Talking to a Helical Patch: A Minibinder Against a Truncated Hemoglobin

The target was a group 1 truncated hemoglobin from Pseudomonadota, a small heme-binding globin. Its site posed a mixed chemical problem. A greasy patch, made by the target's Phe104, Val108, Leu129 and Ala133, sat among polar and charged neighbors: Asp109, Glu116, Gln125, Asn126, Gln130 and Arg136. A binder had to bury oily side chains in the middle and still satisfy the charges and amides around them.

Target sequence: MSNALKVLLACTLLAGGCAQSVQSPQSLYAELGGQAGIDRIVDGLLWEIAEDAEIRALFADTDIQRFRNKLAEQLCAVSDGPCVYTGDSMRETHRHLAVTSAQFNRLVDDLIRVMERERIATGAQNALLQRLAAMRGDIVAE

The starting binder, a 65-residue minibinder, met this site mostly with one helix, residues 43 to 62, helped by a strand and a loop near residues 31 to 33.

Starting binder sequence: EETIYFIFNKEDKIIEFEVEIGGKIIRKTFPLYFSDDDDDDDDYIADIIYIYKKMFQRYVKELLQ

Modelled complex:
């Protein structure tokens, strides 16, 4: 009897929590799957970059761990998540990489492939892509 | 194969895409978010159009499902 009562109380608390979570339209961060979803996107993108002969060489001298951590932080901040980006400006970060327009478009294609595999809703994918488009001028070297 | 048409309206900061698939005309307008300082770079504009075209193609795919 007491164990069945504990289960019922836990379900009641969860239901109460769901009622408290009646909230404004979800942020892009939430639509991407929160921190866990962003981590999956970032890890997936690093995999795609490693497999992509067109752009892999850009990252040959990159501290991959640092890059991963800053990219996750940036996507969290860009998606209105509860994060503060603490790295160098996007322009400073990309000045040394010399990313071309063609390589930028490859990165966009790789990112789309990851978000499809992670089954992120099309609206959320497009919202992220639109925000990243606004940052293109800080990423691509001339 | 289907041709995607677009109109890039810098003054109004919008881009509109159109495609005809199976006799249906699908249109979508996107607001553009970019710095006016960057709009003199032809490669910049082409890359922006590339991204928004990807967004449109994904929109069309979802509508047809």
């Amino acid at each position: 009897m007491s164990n069945a009562l504990k289960v019922l109380l836990a379900c009641t608390l969860l239901a109460g929590g769901c009622a408290q979570s009646v909230q404004s339209p979800q942020s892009l961060y939430a639509e991407l799957g929160g921190q866990a979803g962003i981590d999956r996107i970032v890890d997936g993108l690093l995999w795609e970059i490693a497999e992509d002969a067109e752009i892999r060489a850009l990252f040959a001298d990159t501290d991959i761990q640092r890059f991963r951590n800053k990219l996750a932080e940036q996507l969290c901040a860009v998606s209105d998540g509860p994060c503060v980006y603490t790295g160098d400006s996007m322009r400073e970060t990309h000045r040394h990489l010399a990313v071309t327009s063609a390589q930028f478009n490859r990165l966009v294609d790789d990112l789309i492939r990851v978000m499809e595999r992670e089954r992120i809703a099309t609206g959320a994918q497009n919202a992220l892509l639109q925000r990243l488009a606004a940052m293109r001028g800080d990423i691509v070297a001339e | 194969e289907e041709t995607i048409y677009f109109i890039f309206n810098k003054e109004d900061k919008i881009i509109e895409f159109e495609v005809e698939i199976g006799g249906k005309i699908i249109r979508k307008t996107f607001p553009l978010y970019f710095s006016d300082d960057d709009d003199d770079d032809d490669d910049y504009i082409a890359d922006i159009i590339y991204i928004y075209k990807k967004m449109f193609q994904r929109y069309v795919k979802e509508l047809l499902q």

Both the complex structures and the verdicts on binding came from computation; nothing here was measured. Each variant carried two swaps, made on the template, meaning the best design so far.

1. Looking at Lys61→Asn with Glu62→Ala, the predicted binding verdict was unfavorable, and the template stayed as it was. Both residues sat near the end of the binder's helix. Glu62 had rested against the target's Thr122, while Lys61 only grazed Glu116. The variant gave no reliable pose, so its new contacts can't be read. Alanine's small, nonpolar side chain probably offered Thr122 less.

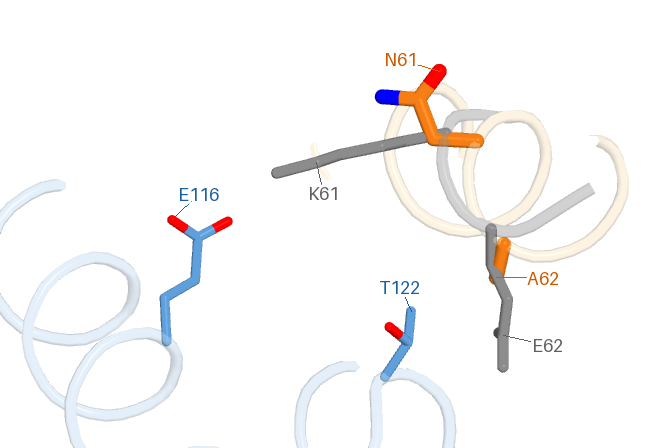
Close-up of Glu62→Ala and Lys61→Asn near the target's Glu116 and Thr122, with the old side chains gray, the new ones orange and the target's residues blue. In every panel, a dashed line is a polar contact in that particular model; the text goes by what most predictions agree on, which may be fewer bonds.

2. There was reason to expect that Met55→Tyr with Lys61→Tyr would make binding to the target weaker, so the template was kept. Mid-helix, Met55 had lain against the target's Asn126, Leu129 and Gln130, and its backbone hydrogen-bonded to Asn126. No trustworthy interface was modelled for the variant. A bulky ring may have fitted poorly where a slim, flexible methionine had been, though the second tyrosine clouds the matter.

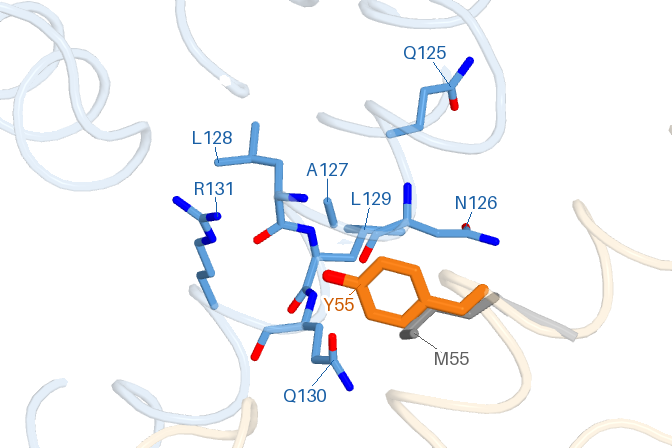
Close-up of Met55→Tyr, laid onto the earlier design's pose, with the target's Asn126, Leu129 and Gln130 among the residues drawn.

3. For this binder, Tyr44→Leu with Ile51→Phe was predicted to hinder binding, and neither swap was carried forward. Tyr44 had covered the target's Arg136 at the start of the helix. Ile51 had filled the greasy patch, touching Phe104, Val108, Leu129 and Ala133. The variant's pose was too uncertain to show what replaced those contacts. Phenylalanine is larger than isoleucine, so crowding in the patch is one plausible reason.

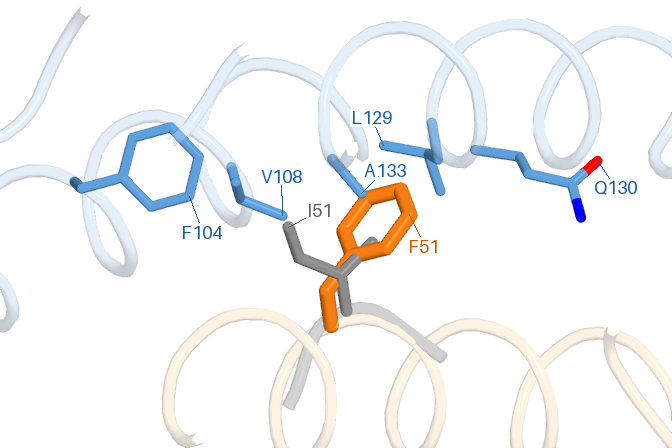
Close-up of Ile51→Phe, laid onto the earlier design's pose, with the target's Phe104, Val108, Leu129, Gln130 and Ala133.

4. Looking at Lys54→Arg with Met55→Lys, the computed binding verdict was unfavorable, and the template did not change. Lys54 had paired its positive charge with the target's Asp109 and leaned on Ile112. Met55 had contacted Asn126, Leu129 and Gln130. Again no dependable pose emerged. Arginine would keep the charge at 54, so the likelier cost was lysine's charge beside Leu129, but this pair alone could not prove it.

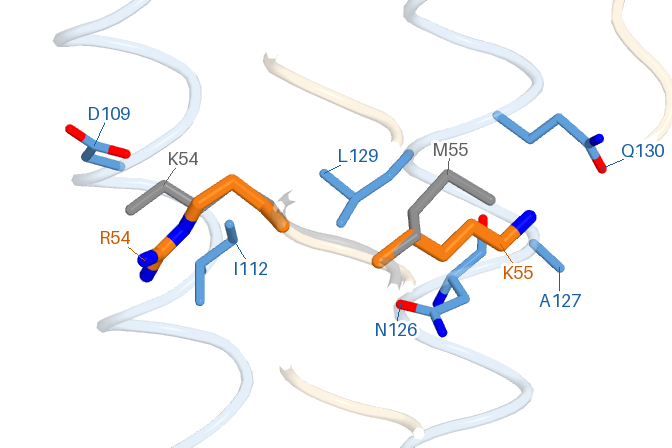
Close-up of Met55→Lys and Lys54→Arg, laid onto the earlier design's pose, with the target's Asp109, Ile112, Asn126, Leu129 and Gln130 among the residues drawn.

5. There was reason to expect that Asp43→Gln with Arg58→Glu would make binding to the target weaker, and both swaps were dropped. Asp43's backbone had hydrogen-bonded to the target's Arg136. Arg58, further along the helix, had formed a salt bridge with Glu116, a hydrogen bond to Gln125 and a contact with Ile112. The variant's interface could not be modelled with confidence. A glutamate at 58 would probably have repelled the target's Glu116.

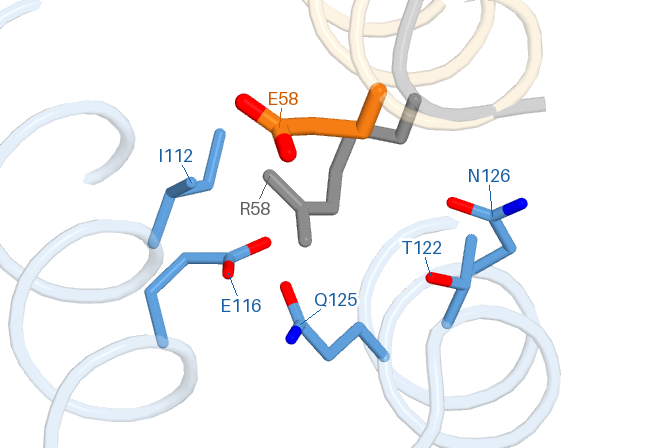
Close-up of Arg58→Glu with the target's Ile112, Glu116, Thr122, Gln125 and Asn126.

6. For this binder, Arg58→Asn with Glu62→Asp was predicted to help binding, and the pair became part of the template. Asn58 gave up Arg58's salt bridge with the target's Glu116 and its contact with Ile112. In return it hydrogen-bonded to both Gln125 and Asn126 and touched Thr122. Asp62 still rested on Thr122, as Glu62 had. A short amide probably suited this amide-rich corner, though the two swaps were not tested apart.

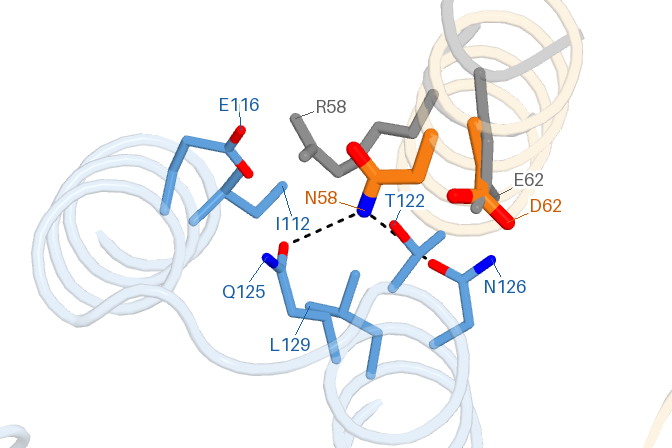
Close-up of Arg58→Asn and Glu62→Asp with the target's Ile112, Glu116, Thr122, Gln125, Asn126 and Leu129.

7. Looking at Tyr50→Arg with Asn58→Gln, the predicted binding verdict was strongly unfavorable, and the template held. Tyr50 had lain against the target's Asn105 and Asp109, with a hydrogen bond to Asp109. Asn58 had bonded to Gln125 and Asn126. No firm pose was found for the variant. Arginine's charge should have suited Asp109, so the loss of tyrosine's aromatic ring may have mattered more, as may the longer side chain at 58.

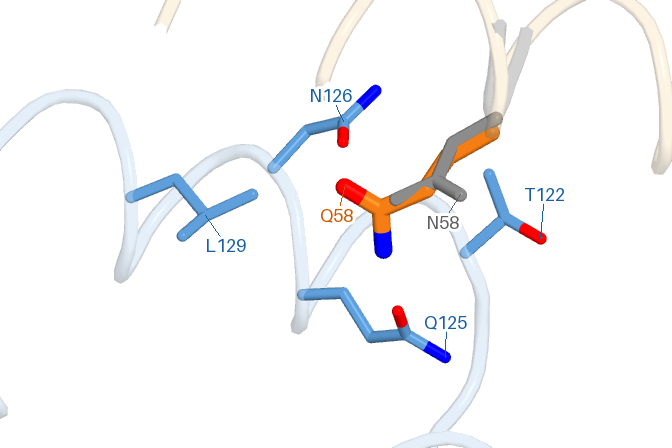
Close-up of Asn58→Gln, laid onto the earlier design's pose, with the target's Thr122, Gln125, Asn126 and Leu129.

8. There was reason to expect that Asp43→Glu with Ile51→Val would make binding to the target stronger, and both swaps joined the template. Glu43 now rested on the target's Ser101, which Asp43 had only brushed. Val51 kept all four of Ile51's greasy contacts: Phe104, Val108, Leu129 and Ala133. The binder's Asp47 also gained a contact with Phe104. Valine is smaller but still oily, which probably let it fill the patch without strain. Which swap helped more remains open.

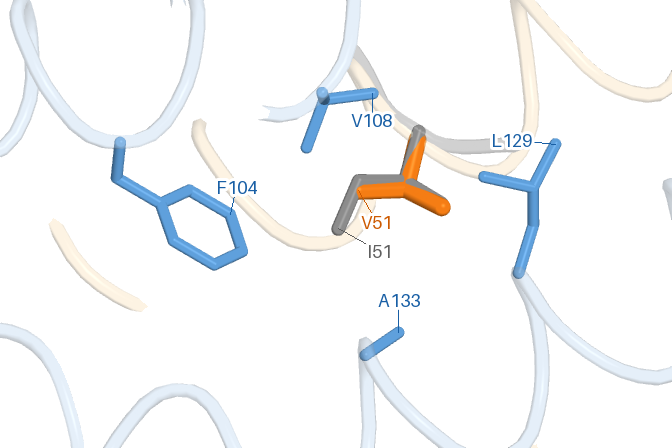
Close-up of Ile51→Val with the target's Phe104, Val108, Leu129 and Ala133.

9. For this binder, Tyr59→Arg with Lys61→Glu was predicted to hinder binding badly, and the template was left alone. Tyr59 had made only slight contact with the target's Thr122 and Asn126, whereas Lys61 by now formed a salt bridge with Glu116. The variant's pose was not reliable. Turning Lys61 into glutamate set negative against negative, a likely source of repulsion, although the swap at 59 may have contributed.

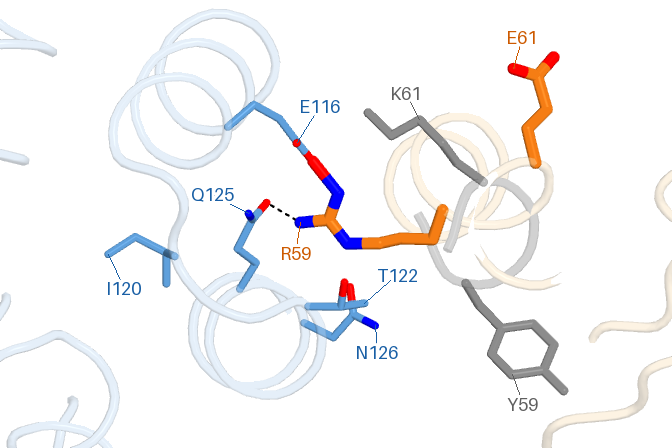
Close-up of Tyr59→Arg and Lys61→Glu with the target's Glu116, Ile120, Thr122, Gln125 and Asn126.

10. Looking at Ile21→Val with Tyr33→Glu, the modelled binding verdict was neutral, so the template was not updated. Ile21 sat on a strand away from the target, and valine there stayed away too. In the loop, Glu33 lay against the target's Gln130 just as Tyr33 had. Gln130 is polar and uncharged, so it could plausibly accept either side chain.

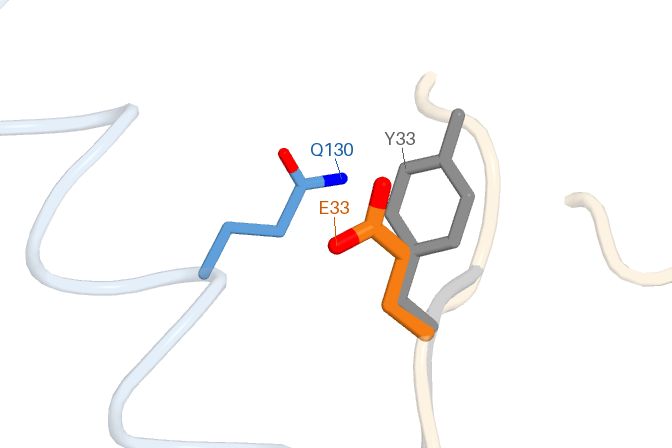
Close-up of Tyr33→Glu with the target's Gln130.

11. There was reason to expect that Asp38→Arg with Lys61→Ser would make binding to the target neither stronger nor weaker, and the template stood. Arg38, in a loop, formed a salt bridge with the target's Glu142 but also came close to the like-charged Arg136. Ser61 lost the lysine's salt bridge with Glu116. The gains and losses of charge pairing may simply have offset each other.

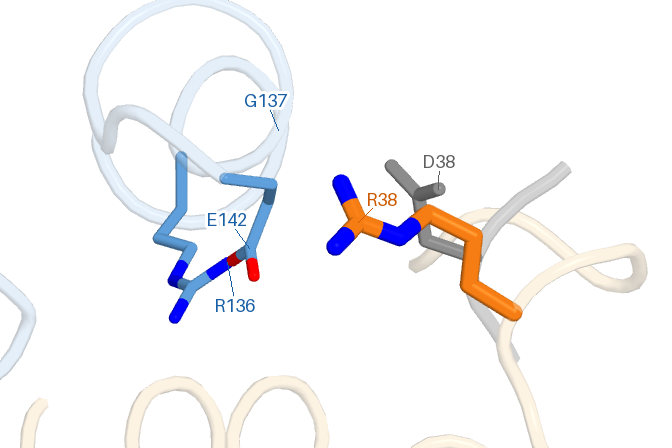
Close-up of Asp38→Arg with the target's Arg136, Gly137 and Glu142.

12. For this binder, Phe6→Tyr with Pro31→Ala was predicted to be binding-neutral, and neither swap was adopted. Residue 6 had no steady contact with the target before or after. At 31, on a strand, the hydrogen bond to the target's Gln130 came from the binder's backbone, and it survived the swap. That probably explains why the side chain mattered little.

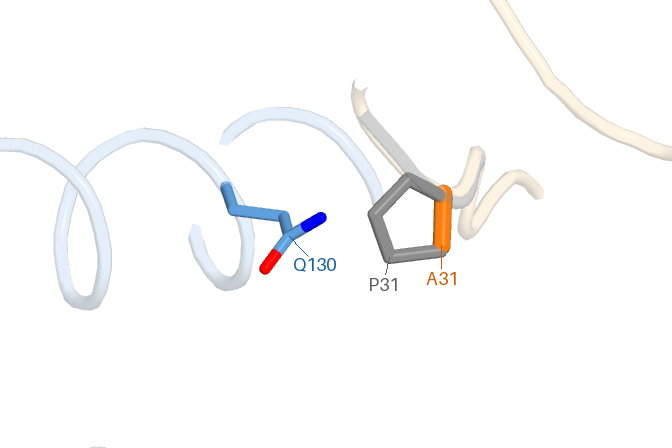
Close-up of Pro31→Ala with the target's Gln130.

13. Looking at Phe34→Ser with Ile48→Val, the predicted binding verdict was neutral, and the template remained. Residue 34 did not touch the target in either form, and Val48 kept Ile48's contact with Ala133. Nearby, Glu43 lost Ser101 and Tyr44 lost Arg136, while Asp47 traded its hydrogen bond to Ser101 for a backbone one to Arg136. Valine is still oily, which fits the retained contact with Ala133.

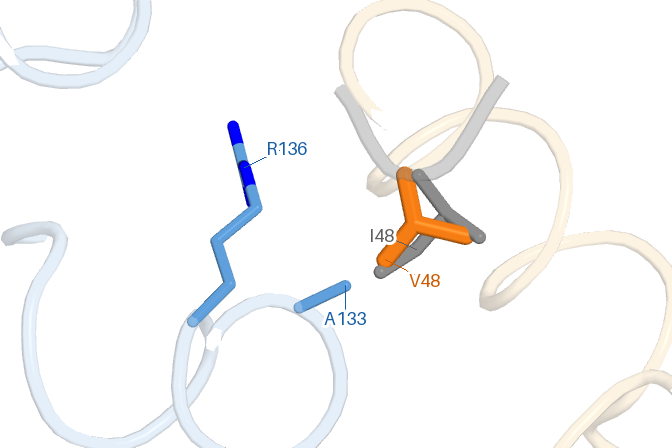
Close-up of Ile48→Val with the target's Ala133 and Arg136.

14. There was reason to expect that Phe34→Leu with Tyr52→Val would make binding to the target weaker, so the template was retained. Tyr52, on the helix, had both touched and hydrogen-bonded to the target's Gln130; Val52 did neither. Pro31's backbone bond to Gln130 vanished too. New contacts from Ile48 to Arg136, and from Asn58 to Thr122 and Asn126, did not make up for this. Valine cannot hydrogen-bond through its side chain, a likely part of the cost.

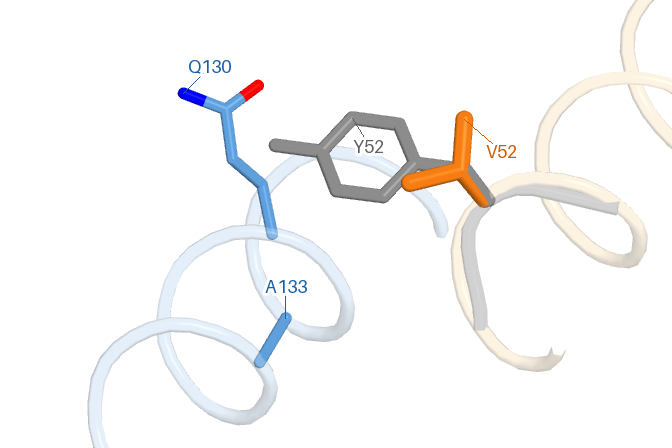
Close-up of Tyr52→Val with the target's Gln130 and Ala133.

15. For this binder, Lys10→Pro with Asp40→Thr was predicted to help binding, and both swaps entered the template. Both positions lay in loops, and neither had a steady contact with the target before or after. The contacts therefore do not explain the gain, nor do they show which swap produced it.

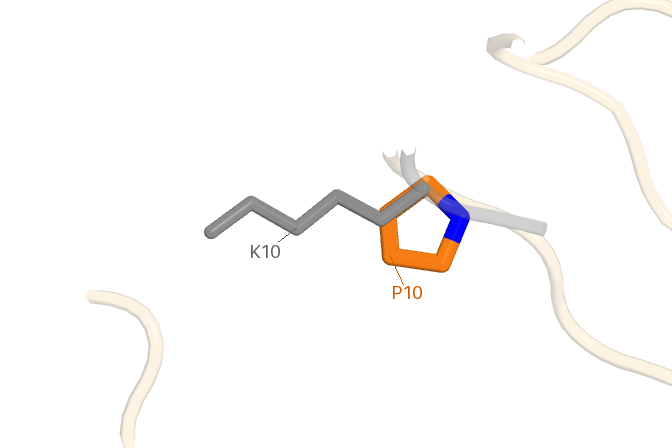
Close-up of Lys10→Pro, where no target residue is close enough to be drawn.

16. Looking at Glu2→Asn with Asp12→Asn, the computed binding verdict was neutral, and the template was unchanged. Both loop residues sat away from the target, and the asparagines did as well. Each swap removed a negative charge, but with no partner nearby on the target, little change was to be expected.

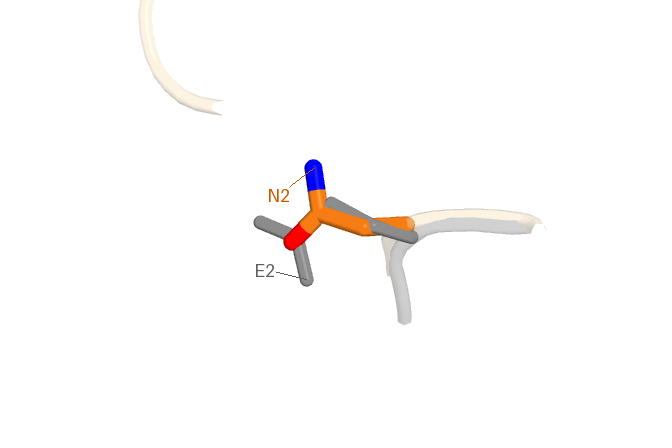
Close-up of Glu2→Asn, where no target residue is close enough to be drawn.

17. There was reason to expect that Asp47→Ser with Tyr50→His would make binding to the target weaker, and the template was kept. Ser47 hydrogen-bonded to Ser101, Asn105 and Arg136, but it lost Asp47's salt bridge with Arg136. His50 kept the hydrogen bond to Asp109 yet covered less of that residue. Losing a full charge opposite the target's arginine was probably costly, even with new contacts to Thr122 from Asn58 and Asp62.

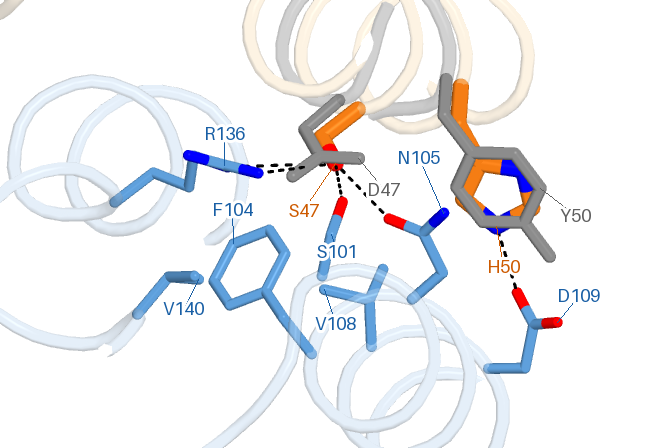
Close-up of Asp47→Ser and Tyr50→His with the target's Ser101, Phe104, Asn105, Val108, Asp109, Arg136 and Val140.

18. For this binder, Tyr33→Glu with Ile45→Leu was predicted to be binding-neutral, and the template did not move. Glu33 again kept the loop's contact with the target's Gln130. Residue 45, although on the binding helix, had no steady contact with the target in either form. Leucine for isoleucine is a mild change in any case, one oily side chain for another of equal size.

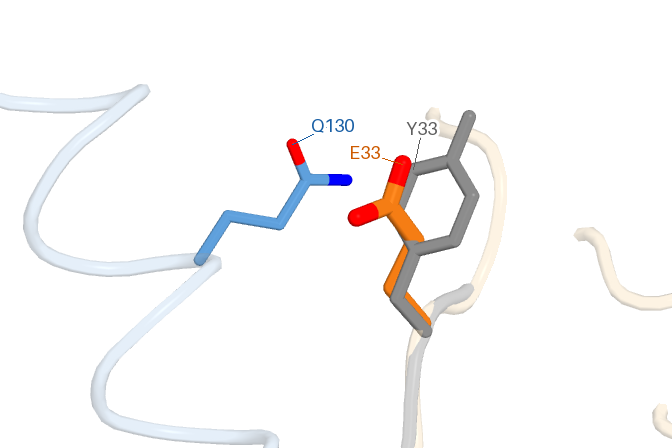
Close-up of Tyr33→Glu with the target's Gln130.

19. Looking at Pro31→Asn with Lys54→Arg, the predicted binding verdict was neutral, and neither swap was taken up. Asn31 kept the backbone hydrogen bond to the target's Gln130. Arg54 kept both the salt bridge with Asp109 and the contact with Ile112. Both side chains at 54 are long and positively charged, which probably made them interchangeable here.

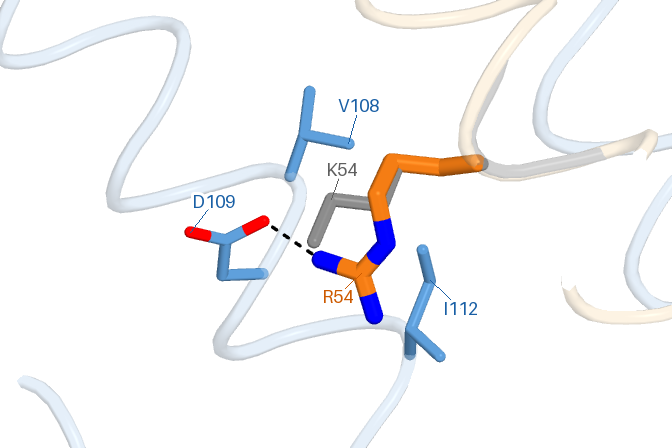
Close-up of Lys54→Arg with the target's Val108, Asp109 and Ile112.

The best design was therefore the template formed at variant 15. It carried Lys10→Pro, Asp40→Thr, Asp43→Glu, Ile51→Val, Arg58→Asn and Glu62→Asp, and was predicted to bind far better than the starting binder.

Final binder sequence: EETIYFIFNPEDKIIEFEVEIGGKIIRKTFPLYFSDDDDTDDEYIADIIYVYKKMFQNYVKDLLQ

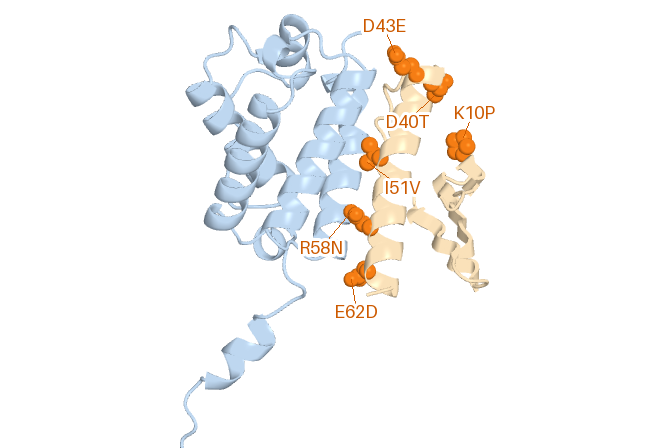
The whole final complex, with the target pale blue, the binder pale orange and the side chains that differ from the start shown as orange spheres.

What, then, does this target want from a binder? The predictions favor a helix with a modest oily residue at 51, facing Phe104, Val108, Leu129 and Ala133. Valine served there, while phenylalanine appeared in a weaker pair. Position 48 accepted isoleucine or valine against Ala133. At 55, methionine is the safer choice, since the pairs that brought in tyrosine or lysine both fared worse.

Around that core, charge and polarity should match the target. Position 54 wants a long positive side chain for Asp109, and lysine and arginine both served. Position 47 seems to want aspartate for Arg136, and position 50 tyrosine for Asn105 and Asp109, though both lessons come from paired swaps. Tyrosine at 52 appears valuable for Gln130. At 58, asparagine suited Gln125 and Asn126, whereas glutamate and glutamine came in losing pairs. A short acid at 62 kept Thr122 covered.

Negative charge facing Glu116 is best avoided, at 58 and at 61 alike. Positions 31 and 33 look tolerant, since their contacts with Gln130 outlasted every swap made directly there. The gain from the two loop swaps at 10 and 40 is a reminder that contacts do not account for everything, and whether any of these designs truly binds is still unknown.